Mutations in a minibinder against a nuclear transport factor 2 family protein

The binder covered a surface where helices and strands of the target, a nuclear transport factor 2 family protein from Phyllobacteriaceae, presented aromatic and aliphatic side chains alongside glutamines and acidic residues. The 69-residue starting design met this surface mainly through its first helix and the preceding loop, with further contacts from its strands and second helix. All structures and effects on binding described here were computed predictions, not laboratory measurements.

Target sequence: MPPLTKMPTPFIWVAAALLTNAAVLPMTGPAAANGDLPAPVQTWYGALGAVDRSALEDVLADDARIDLRDLGIVQTRDEFLDSLDAWAEANKNAEILTRPGKATGNNAIAVEVCYRFPSNEVLFEETFELTGEKITRSVQQQLSENCEGF

Starting binder: MKLKVSLSRLLLPILYAYPYSDDPVEIEFKYKGVTYFFEFDNGNYRIYTDDGKELSSIKEFMKDVKRRR

The predicted pose of the binder on its target:
């Protein structure tokens, strides 16, 4: 005698209909994280999180300029690279969270970035101008002392 | 903990890491001959300079640096 598992075919039909509805919803949600940033910008934030000096060096153009808008200072590539040791301590338990920014300068990519630490957080807008695979200019300006919405 | 921090686009993220730290943190930052001192202790903090200025917040620190450029 075959097994009497009582497998009514109609249940399979109902499941297929529900899968059609579910396929519209869940597969599109996670793609909005960092997937739309250009590769040099993704490398930048990954390398900051890993404190990867070689990757940061490789993604910056030789003549890159970093505008620290809140301080009124423009930093060179070499000045930036020299500053990474202090970051390593602060970054031990930090998260760097990114989303698309609202600034739409000519050929600039805008990122809203939350630097989240164990006991505090801060939100910046950071913009990037690219030539090929290299960052040639970046602007940093603080938006908020909290990362509401992340 | 005592830190010396140089000018960097990471300076402000570093300064925002510590105001509410459980352990006391002292940060020193030197710019154009002025030394800034940050003393952070779980939400109680003091920001001052070796030329006698008291600053009420990290935002006031940013403005002071901007005025000295």
């Amino acid at each position: 005698m075959p097994p009497l598992t009582k497998m009514p075919t109609p249940f399979i039909w109902v499941a297929a209909a529900l899968l059609t509805n579910a396929a519209v919803l869940p597969m599109t949600g996670p793609a909005a994280a960092n997937g739309d940033l250009p590769a040099p910008v993704q490398t930048w934030y990954g390398a900051l999180g890993a404190v990867d000096r070689s990757a940061l060096e490789d993604v910056l153009a030789d003549d890159a300029r970093i505008d620290l808008r809140d301080l009124g200072i423009v930093q060179t590539r070499d000045e930036f690279l020299d500053s990474l040791d202090a970051w390593a301590e602060a970054n031990k338990n930090a998260e760097i969270l990114t989303r698309p920014g609202k600034a739409t300068g000519n050929n600039a990519i805008a990122v809203e970035v939350c630097y989240r630490f164990p006991s505090n957080e801060v939100l910046f807008e950071e913009t990037f101008e690219l030539t090929g695979e290299k960052i040639t200019r970046s602007v940093q300006q603080q938006l908020s002392e909290n990362c509401e919405g992340f | 903990m005592k830190l010396k921090v140089s000018l960097s686009r990471l300076l402000l993220p570093i300064l925002y890491a510590y105001p509410y730290s459980d352990d006391p943190v002292e940060i020193e930052f030197k710019y154009k001959g002025v030394t800034y001192f940050f003393e952070f202790d779980n939400g109680n903090y003091r920001i001052y300079t070796d030329d006698g200025k008291e600053l009420s917040s990290i935002k006031e620190f940013m403005k002071d640096v901007k005025r000295r450029r």

Round 1 introduced Arg9Phe + Arg69Gln into the binder's loops. Arg9 had lain against target Trp44, Ile66 and Phe80 and formed a salt bridge with Glu126, while the binder's terminal Arg69 had hydrogen-bonded to target Gly72. Predicted binding improved, and the variant became the incumbent, the base for further mutations. Phe9 kept the backbone hydrogen bonds to target Gln75 and Gln140 and added contact with Leu68, whereas Gln69 lost its hydrogen bond. A ring probably suited the largely nonpolar pocket better than a charge, although neither mutation was tested alone.

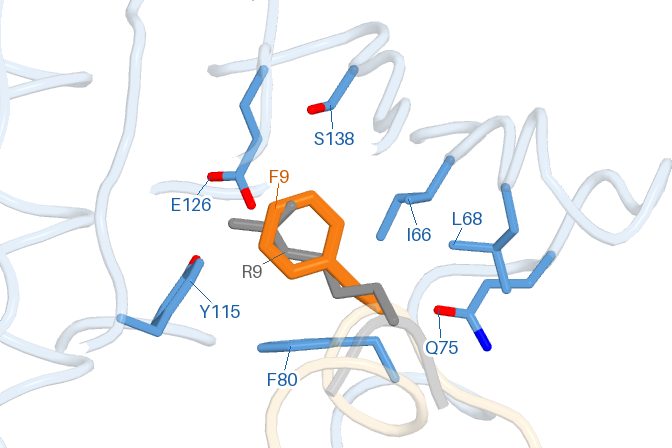
Arg9Phe near target Ile66, Leu68, Phe80 and Glu126, with the old side chain gray, the new one orange and target residues blue. Each close-up shows one of several predicted models, with close polar atoms joined by dashes; some don't hold up in repeat predictions, and the text doesn't count them.

Round 2 tested Phe9Ile + Tyr20Lys, changing that pocket residue and a loop tyrosine resting on target Asn120. Predicted binding was unchanged, so the incumbent stayed. Ile9 retained the pocket contacts except target Glu126, and Lys20 only grazed the target. The pocket apparently did not require an aromatic ring.

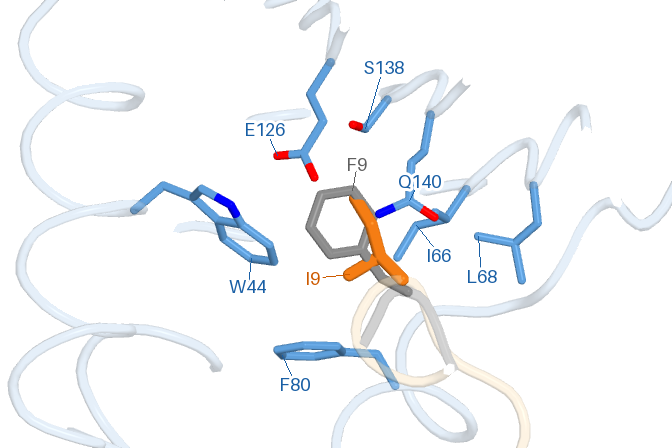
Phe9Ile among target Trp44, Ile66, Leu68 and Phe80.

Round 3 combined Leu3Phe + Tyr16Ser + Tyr18Glu. Strand residue Leu3 had touched target Glu89. In the first helix, Tyr16 had engaged target Asn120, Val122, Gln142 and Glu145, and Tyr18 target Ala90. Predicted binding was greatly reduced. The binder could not be placed reliably, plausibly because the packing and hydrogen bonds of both tyrosines were gone.

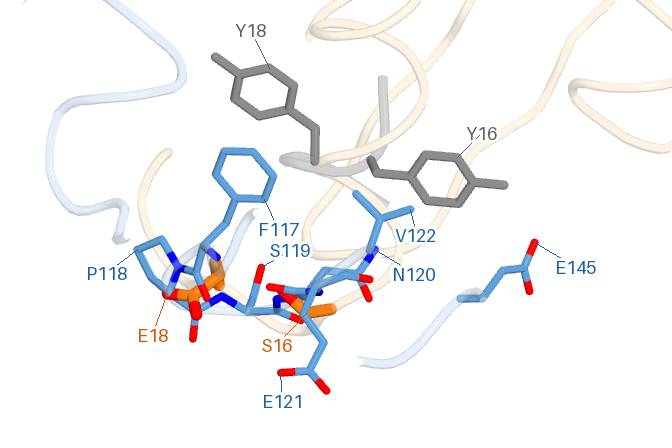
Tyr16Ser + Tyr18Glu laid onto the earlier design's pose, near target Asn120, Val122 and Glu145.

In round 4, Leu10Glu + Lys59Ile replaced a first-helix leucine lying against target Leu48, Phe80 and Trp87 and a second-helix lysine beside target Glu145. Predicted binding held level. Glu10 exchanged target Phe80 for Tyr115, and Ile59 still met target Glu145. The contacts did not explain why a charge was tolerated in such nonpolar surroundings.

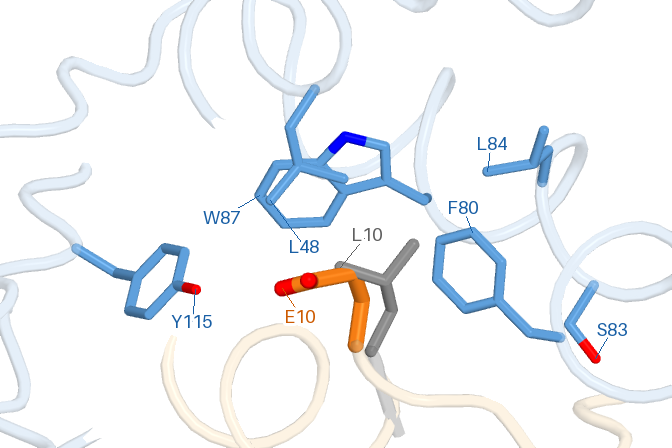
Leu10Glu with target Leu48, Phe80, Trp87 and Tyr115.

Round 5 applied Tyr20Asn + Tyr31Asp to loop and strand tyrosines that had contacted target Asn120 and Ile73, respectively. Predicted binding was essentially unchanged. Both replacements made only marginal contact, suggesting that neither ring contributed much.

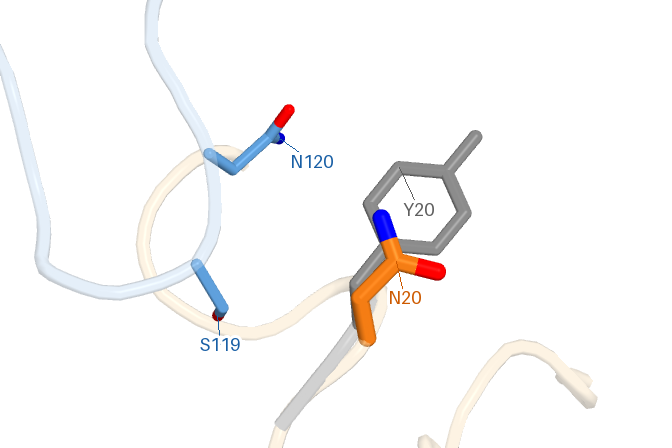
Tyr20Asn beside target Ser119 and Asn120.

Round 6 examined Tyr31Ile + Met62His. Tyr31 had rested on target Ile73, and Met62, in the second helix, on target Asp70 and Leu71. The pair reduced predicted binding. Both new residues kept those partners, although binder Lys59 lost target Glu145. Since position 31 had tolerated aspartate, the less flexible histidine at 62 was the likelier cause.

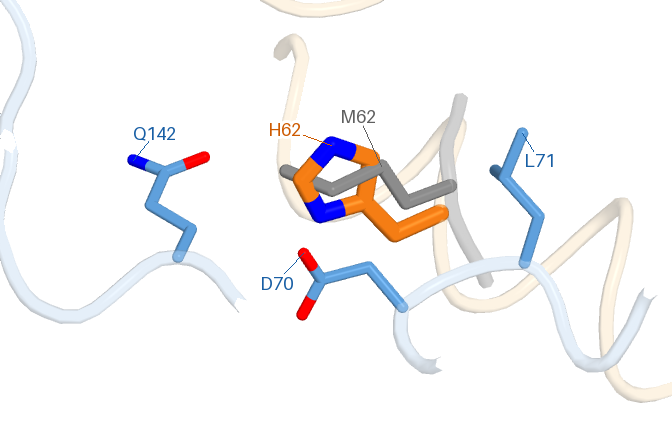
Met62His near target Asp70, Leu71 and Gln142.

Round 7 brought Met1Gln + Leu10Ser + Phe61Gln. Met1 had touched target Glu89, Leu10 had sat against target Leu48, Phe80 and Trp87, and Phe61 had only brushed target Leu71. Predicted binding fell sharply, and no dependable complex emerged. Serine may have been too short to cover a patch that leucine and glutamate both reached, or losing Phe61 may have disturbed the binder's own fold.

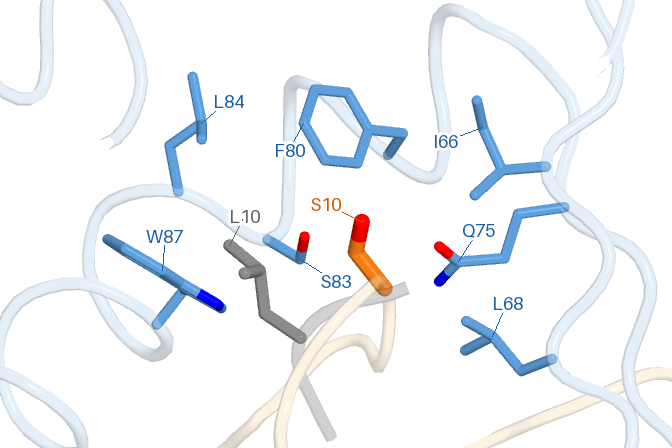
Leu10Ser with target Phe80, Ser83, Leu84 and Trp87.

In round 8, Pro13Val + Tyr20Ser altered a first-helix proline seated on target Tyr115 and Phe124, and the tyrosine beside target Asn120. A large reduction in predicted binding followed. Val13 additionally reached target Trp87 and Phe117, and Ser20 hydrogen-bonded to target Ser119, but the binder shifted and Phe9 lost its backbone bond to target Gln140. Given the earlier tolerance at position 20, the branched valine probably displaced the helix.

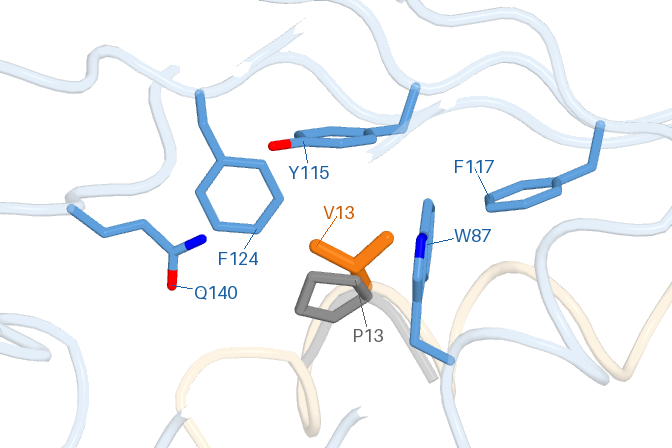
Pro13Val near target Trp87, Tyr115, Phe117 and Phe124, with the old binder laid onto the new pose.

Round 9 paired Ala17Leu + Tyr20Gln, at residues that had touched target Phe117 and Asn120, respectively. Predicted binding was strongly reduced. Leu17 lay against target Ala90 and Phe117, Gln20 moved to target Ser119, and binder Met1 lost target Glu89. A branched leucine may have fitted poorly on this face of the first helix, although its effect was not isolated.

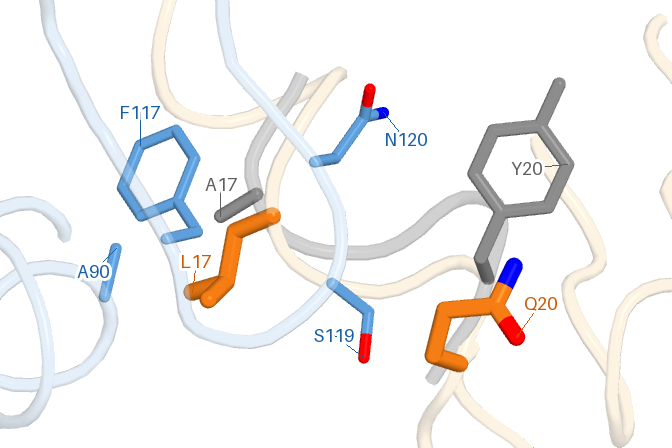
Ala17Leu + Tyr20Gln with target Ala90, Phe117, Ser119 and Asn120.

Round 10 tested Leu7Pro + Leu10Phe. Loop residue Leu7 had contacted target Leu68, Ile73 and Gln75, and Leu10 target Leu48, Phe80 and Trp87. Predicted binding improved, making this the incumbent. Phe10 kept the leucine's partners and extended to target Ser83 and Leu84. Pro7 gave up target Leu68 but retained its backbone bond to Gln75. Fuller coverage of the nonpolar patch, a stiffer loop, or both could account for the gain.

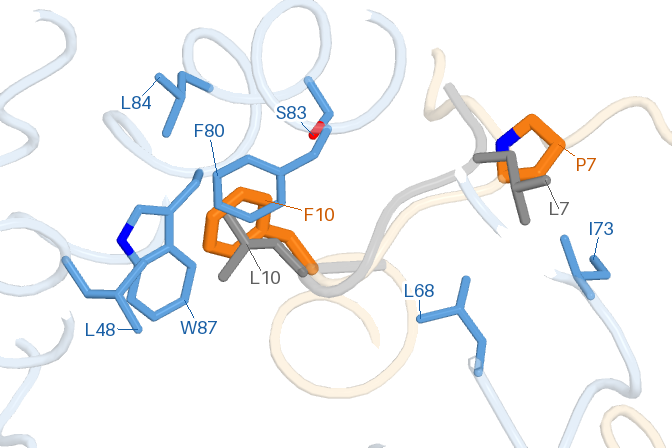
Leu7Pro + Leu10Phe among target Leu48, Ile73, Phe80, Leu84 and Trp87.

Round 11 comprised Tyr31Phe + Ser56Lys + Lys66Arg. Tyr31 had touched target Ile73, loop residue Ser56 had no consistent partner, and Lys66, in the second helix, had met target Leu71 and the backbone of target Arg69. Predicted binding did not change appreciably. Phe31 kept its contact, Lys56 stayed unengaged, and Arg66 moved its hydrogen bond to the backbone of target Asp70, apparently an even exchange.

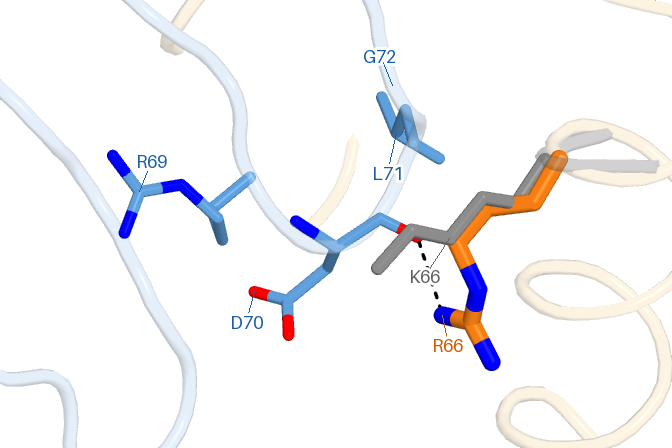
Lys66Arg beside target Arg69, Asp70, Leu71 and Gly72.

In round 12, Ser21Ala + Met62Phe changed a loop serine that skimmed target Ser119 and the methionine on target Asp70 and Leu71. Predicted binding was reduced. Ala21 made no lasting contact, and Phe62 traded target Leu71 for Gln142. As with histidine, binder Lys59 lost target Glu145, suggesting that a ring at 62 unsettled the second helix.

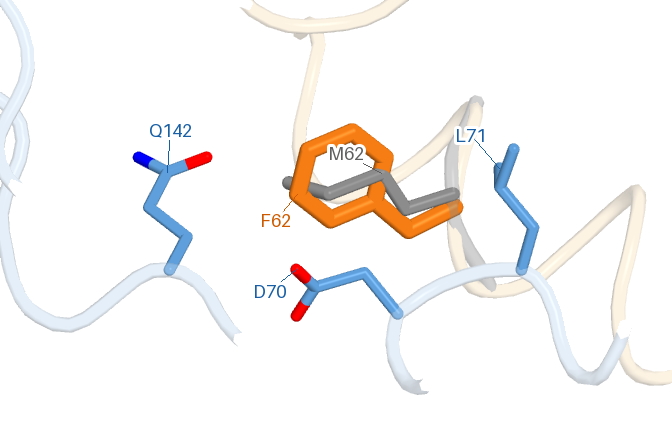
Met62Phe near target Asp70, Leu71 and Gln142.

Round 13 introduced Phe9Val + Tyr16Ser. Phe9 had filled the pocket around target Trp44, and Tyr16 had hydrogen-bonded to target Gln142 and Glu145. The variant showed reduced predicted binding. The Val9 side chain reached only target Leu68 and Phe80, and the backbone bond to Gln75 disappeared. Ser16 lost target Gln142 and Glu145. Either truncation could have been responsible.

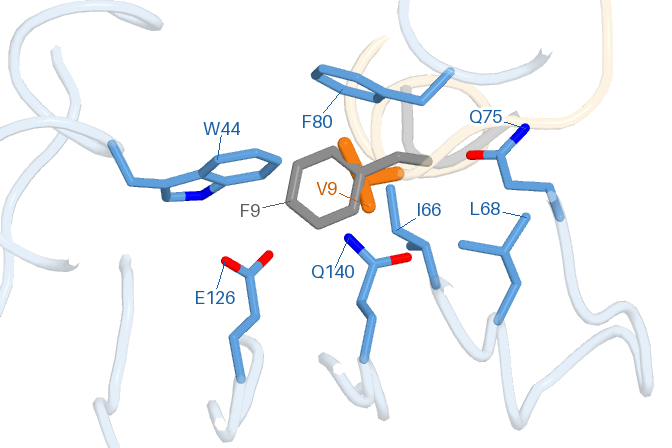
Phe9Val among target Trp44, Leu68, Gln75 and Phe80.

Round 14 examined Ser8Gly + Leu12Tyr. Loop residue Ser8 had scarcely met the target, while Leu12, in the first helix, had lain against target Asp70 and Phe124. Predicted binding dropped steeply. Gly8 gained a backbone bond to target Gln75 and Tyr12 hydrogen-bonded to target Asp70 and Leu71, yet Phe9 lost its backbone bond to target Gln140, as in round 8. The bulkier tyrosine or the more flexible glycine may have unseated the loop.

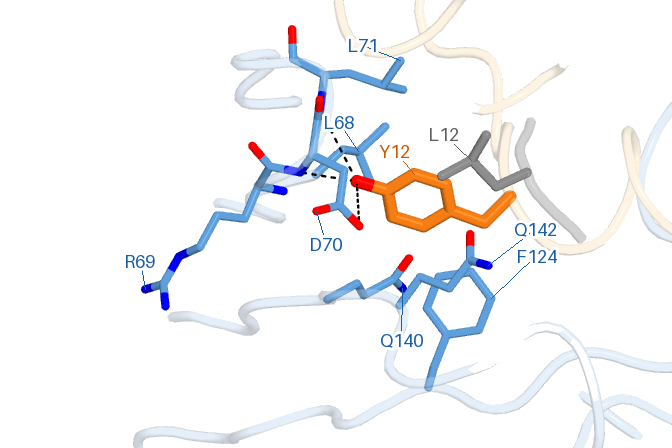
Leu12Tyr with target Asp70, Leu71, Phe124 and Gln140.

Round 15 combined Pro19Lys + Asp22Lys + Met62Lys. Pro19, ending the first helix, had lightly touched target Asn120, loop residue Asp22 had no regular partner, and Met62 had rested on target Asp70 and Leu71. Predicted binding was improved, and the variant became the incumbent. Lys19 formed a salt bridge with target Glu145, Lys62 formed one with target Asp70 and hydrogen-bonded to Gln142, and Lys22 remained free. Added positive charge probably complemented these acidic surroundings, though no single lysine could be credited.

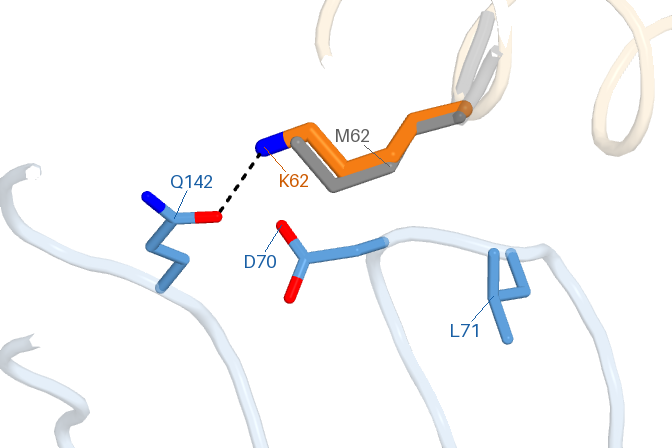
Met62Lys near target Asp70, Leu71 and Gln142.

In round 16, Phe9Tyr + Lys62Ile altered the pocket phenylalanine and the lysine paired with target Asp70. Predicted binding stayed about the same. Tyr9 added hydrogen bonds to target Trp44, Tyr115 and Glu126, while Ile62 touched target Asp70 without the lysine's polar bonds. A gain may have offset a loss, or both mutations may have been neutral.

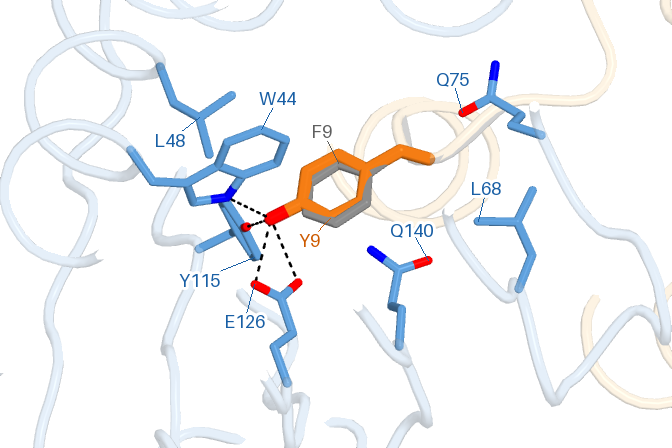
Phe9Tyr among target Trp44, Tyr115, Glu126 and Gln140.

Round 17 tested Lys19Ala + Phe29Val + Lys66Arg. Lys19 had paired with target Glu145, strand residue Phe29 had no stable target contact, and Lys66 had engaged target Arg69 and Leu71. The mutations left predicted binding unchanged. Ala19 lost the salt bridge, Arg66 again bonded to the backbone of target Asp70, and binder Pro7 lost its contacts. The bridge from position 19 therefore seemed dispensable.

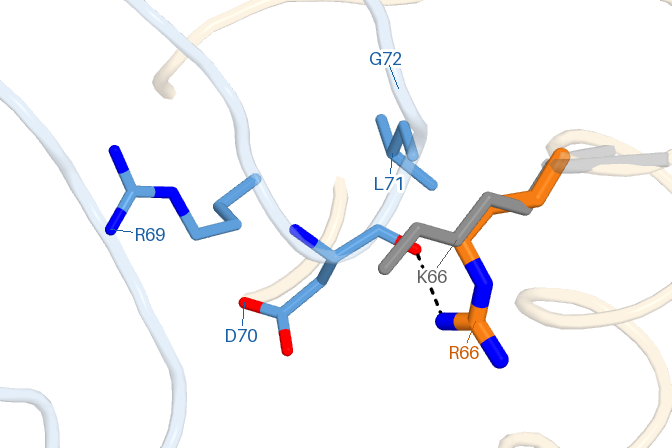
Lys66Arg with target Arg69, Asp70 and Leu71.

Round 18 applied Tyr18Leu + Lys66Glu to the tyrosine on target Ala90 and the lysine bonded to the backbone of target Arg69. Predicted binding declined. Leu18 made no persistent contact, Glu66 lost the hydrogen bond, and binder Lys62 lost its salt bridge. An acid near target Asp70 was plausibly repelled, although removing the tyrosine may also have mattered.

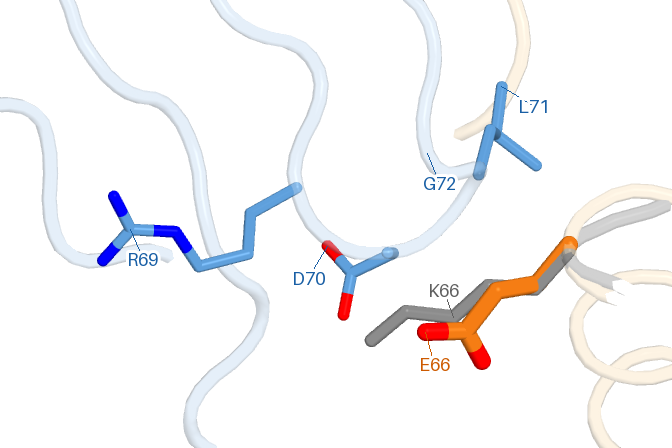
Lys66Glu beside target Arg69, Asp70 and Leu71.

Round 19 introduced Ala17Lys + Lys19Glu, replacing the alanine against target Phe117 and the lysine paired with target Glu145. Predicted binding was unchanged. Lys17 hydrogen-bonded to the backbones of target Ala90 and Lys92, and Glu19 to target Asn120, perhaps compensating for the salt bridges lost at binder positions 19 and 62. Position 17 thus accepted a long, flexible side chain, so size alone was unlikely to explain the leucine result.

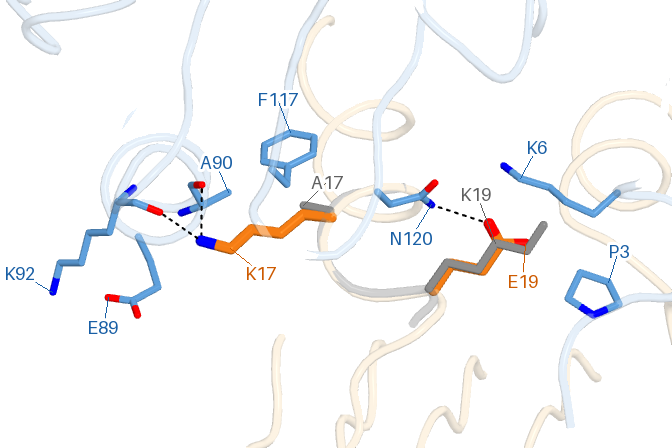
Ala17Lys + Lys19Glu near target Ala90, Lys92, Phe117 and Asn120.

The best design was the round 15 incumbent, which carried Leu7Pro + Arg9Phe + Leu10Phe + Pro19Lys + Asp22Lys + Met62Lys + Arg69Gln. Its interface was modelled with confidence, and its predicted binding was greatly improved over the start.

Final binder: MKLKVSPSFFLLPILYAYKYSKDPVEIEFKYKGVTYFFEFDNGNYRIYTDDGKELSSIKEFKKDVKRRQ

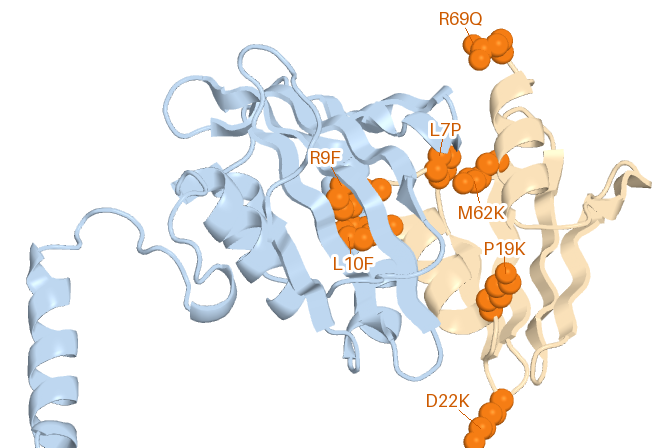
The final complex, with the target pale blue, the binder pale orange and side chains that differ from the start as orange spheres.

Overall, the predictions favored a binder anchored by its first helix and the preceding loop, although each preference was inferred from combined mutations. Binder position 9 suited a large, mostly nonpolar side chain (phenylalanine, isoleucine or tyrosine) among target Trp44, Ile66 and Phe80, with its backbone bonded to target Gln75 and Gln140. Phenylalanine was favored at position 10, against target Leu48, Leu84 and Trp87, together with proline at 7. Binder Leu12, Pro13, Tyr16 and Tyr18 were best retained, whereas positions 20 and 31 appeared permissive. Positive charge facing target Asp70 and Glu145 was favored, though no individual salt bridge appeared essential. The predictions argued against small residues at binder positions 9, 10 and 16, tyrosine at 12 combined with glycine at 8, valine at 13, leucine at 17, rings at 62 and an acid at 66. Extra contacts brought no predicted benefit when position 9 lost its backbone hold on the target.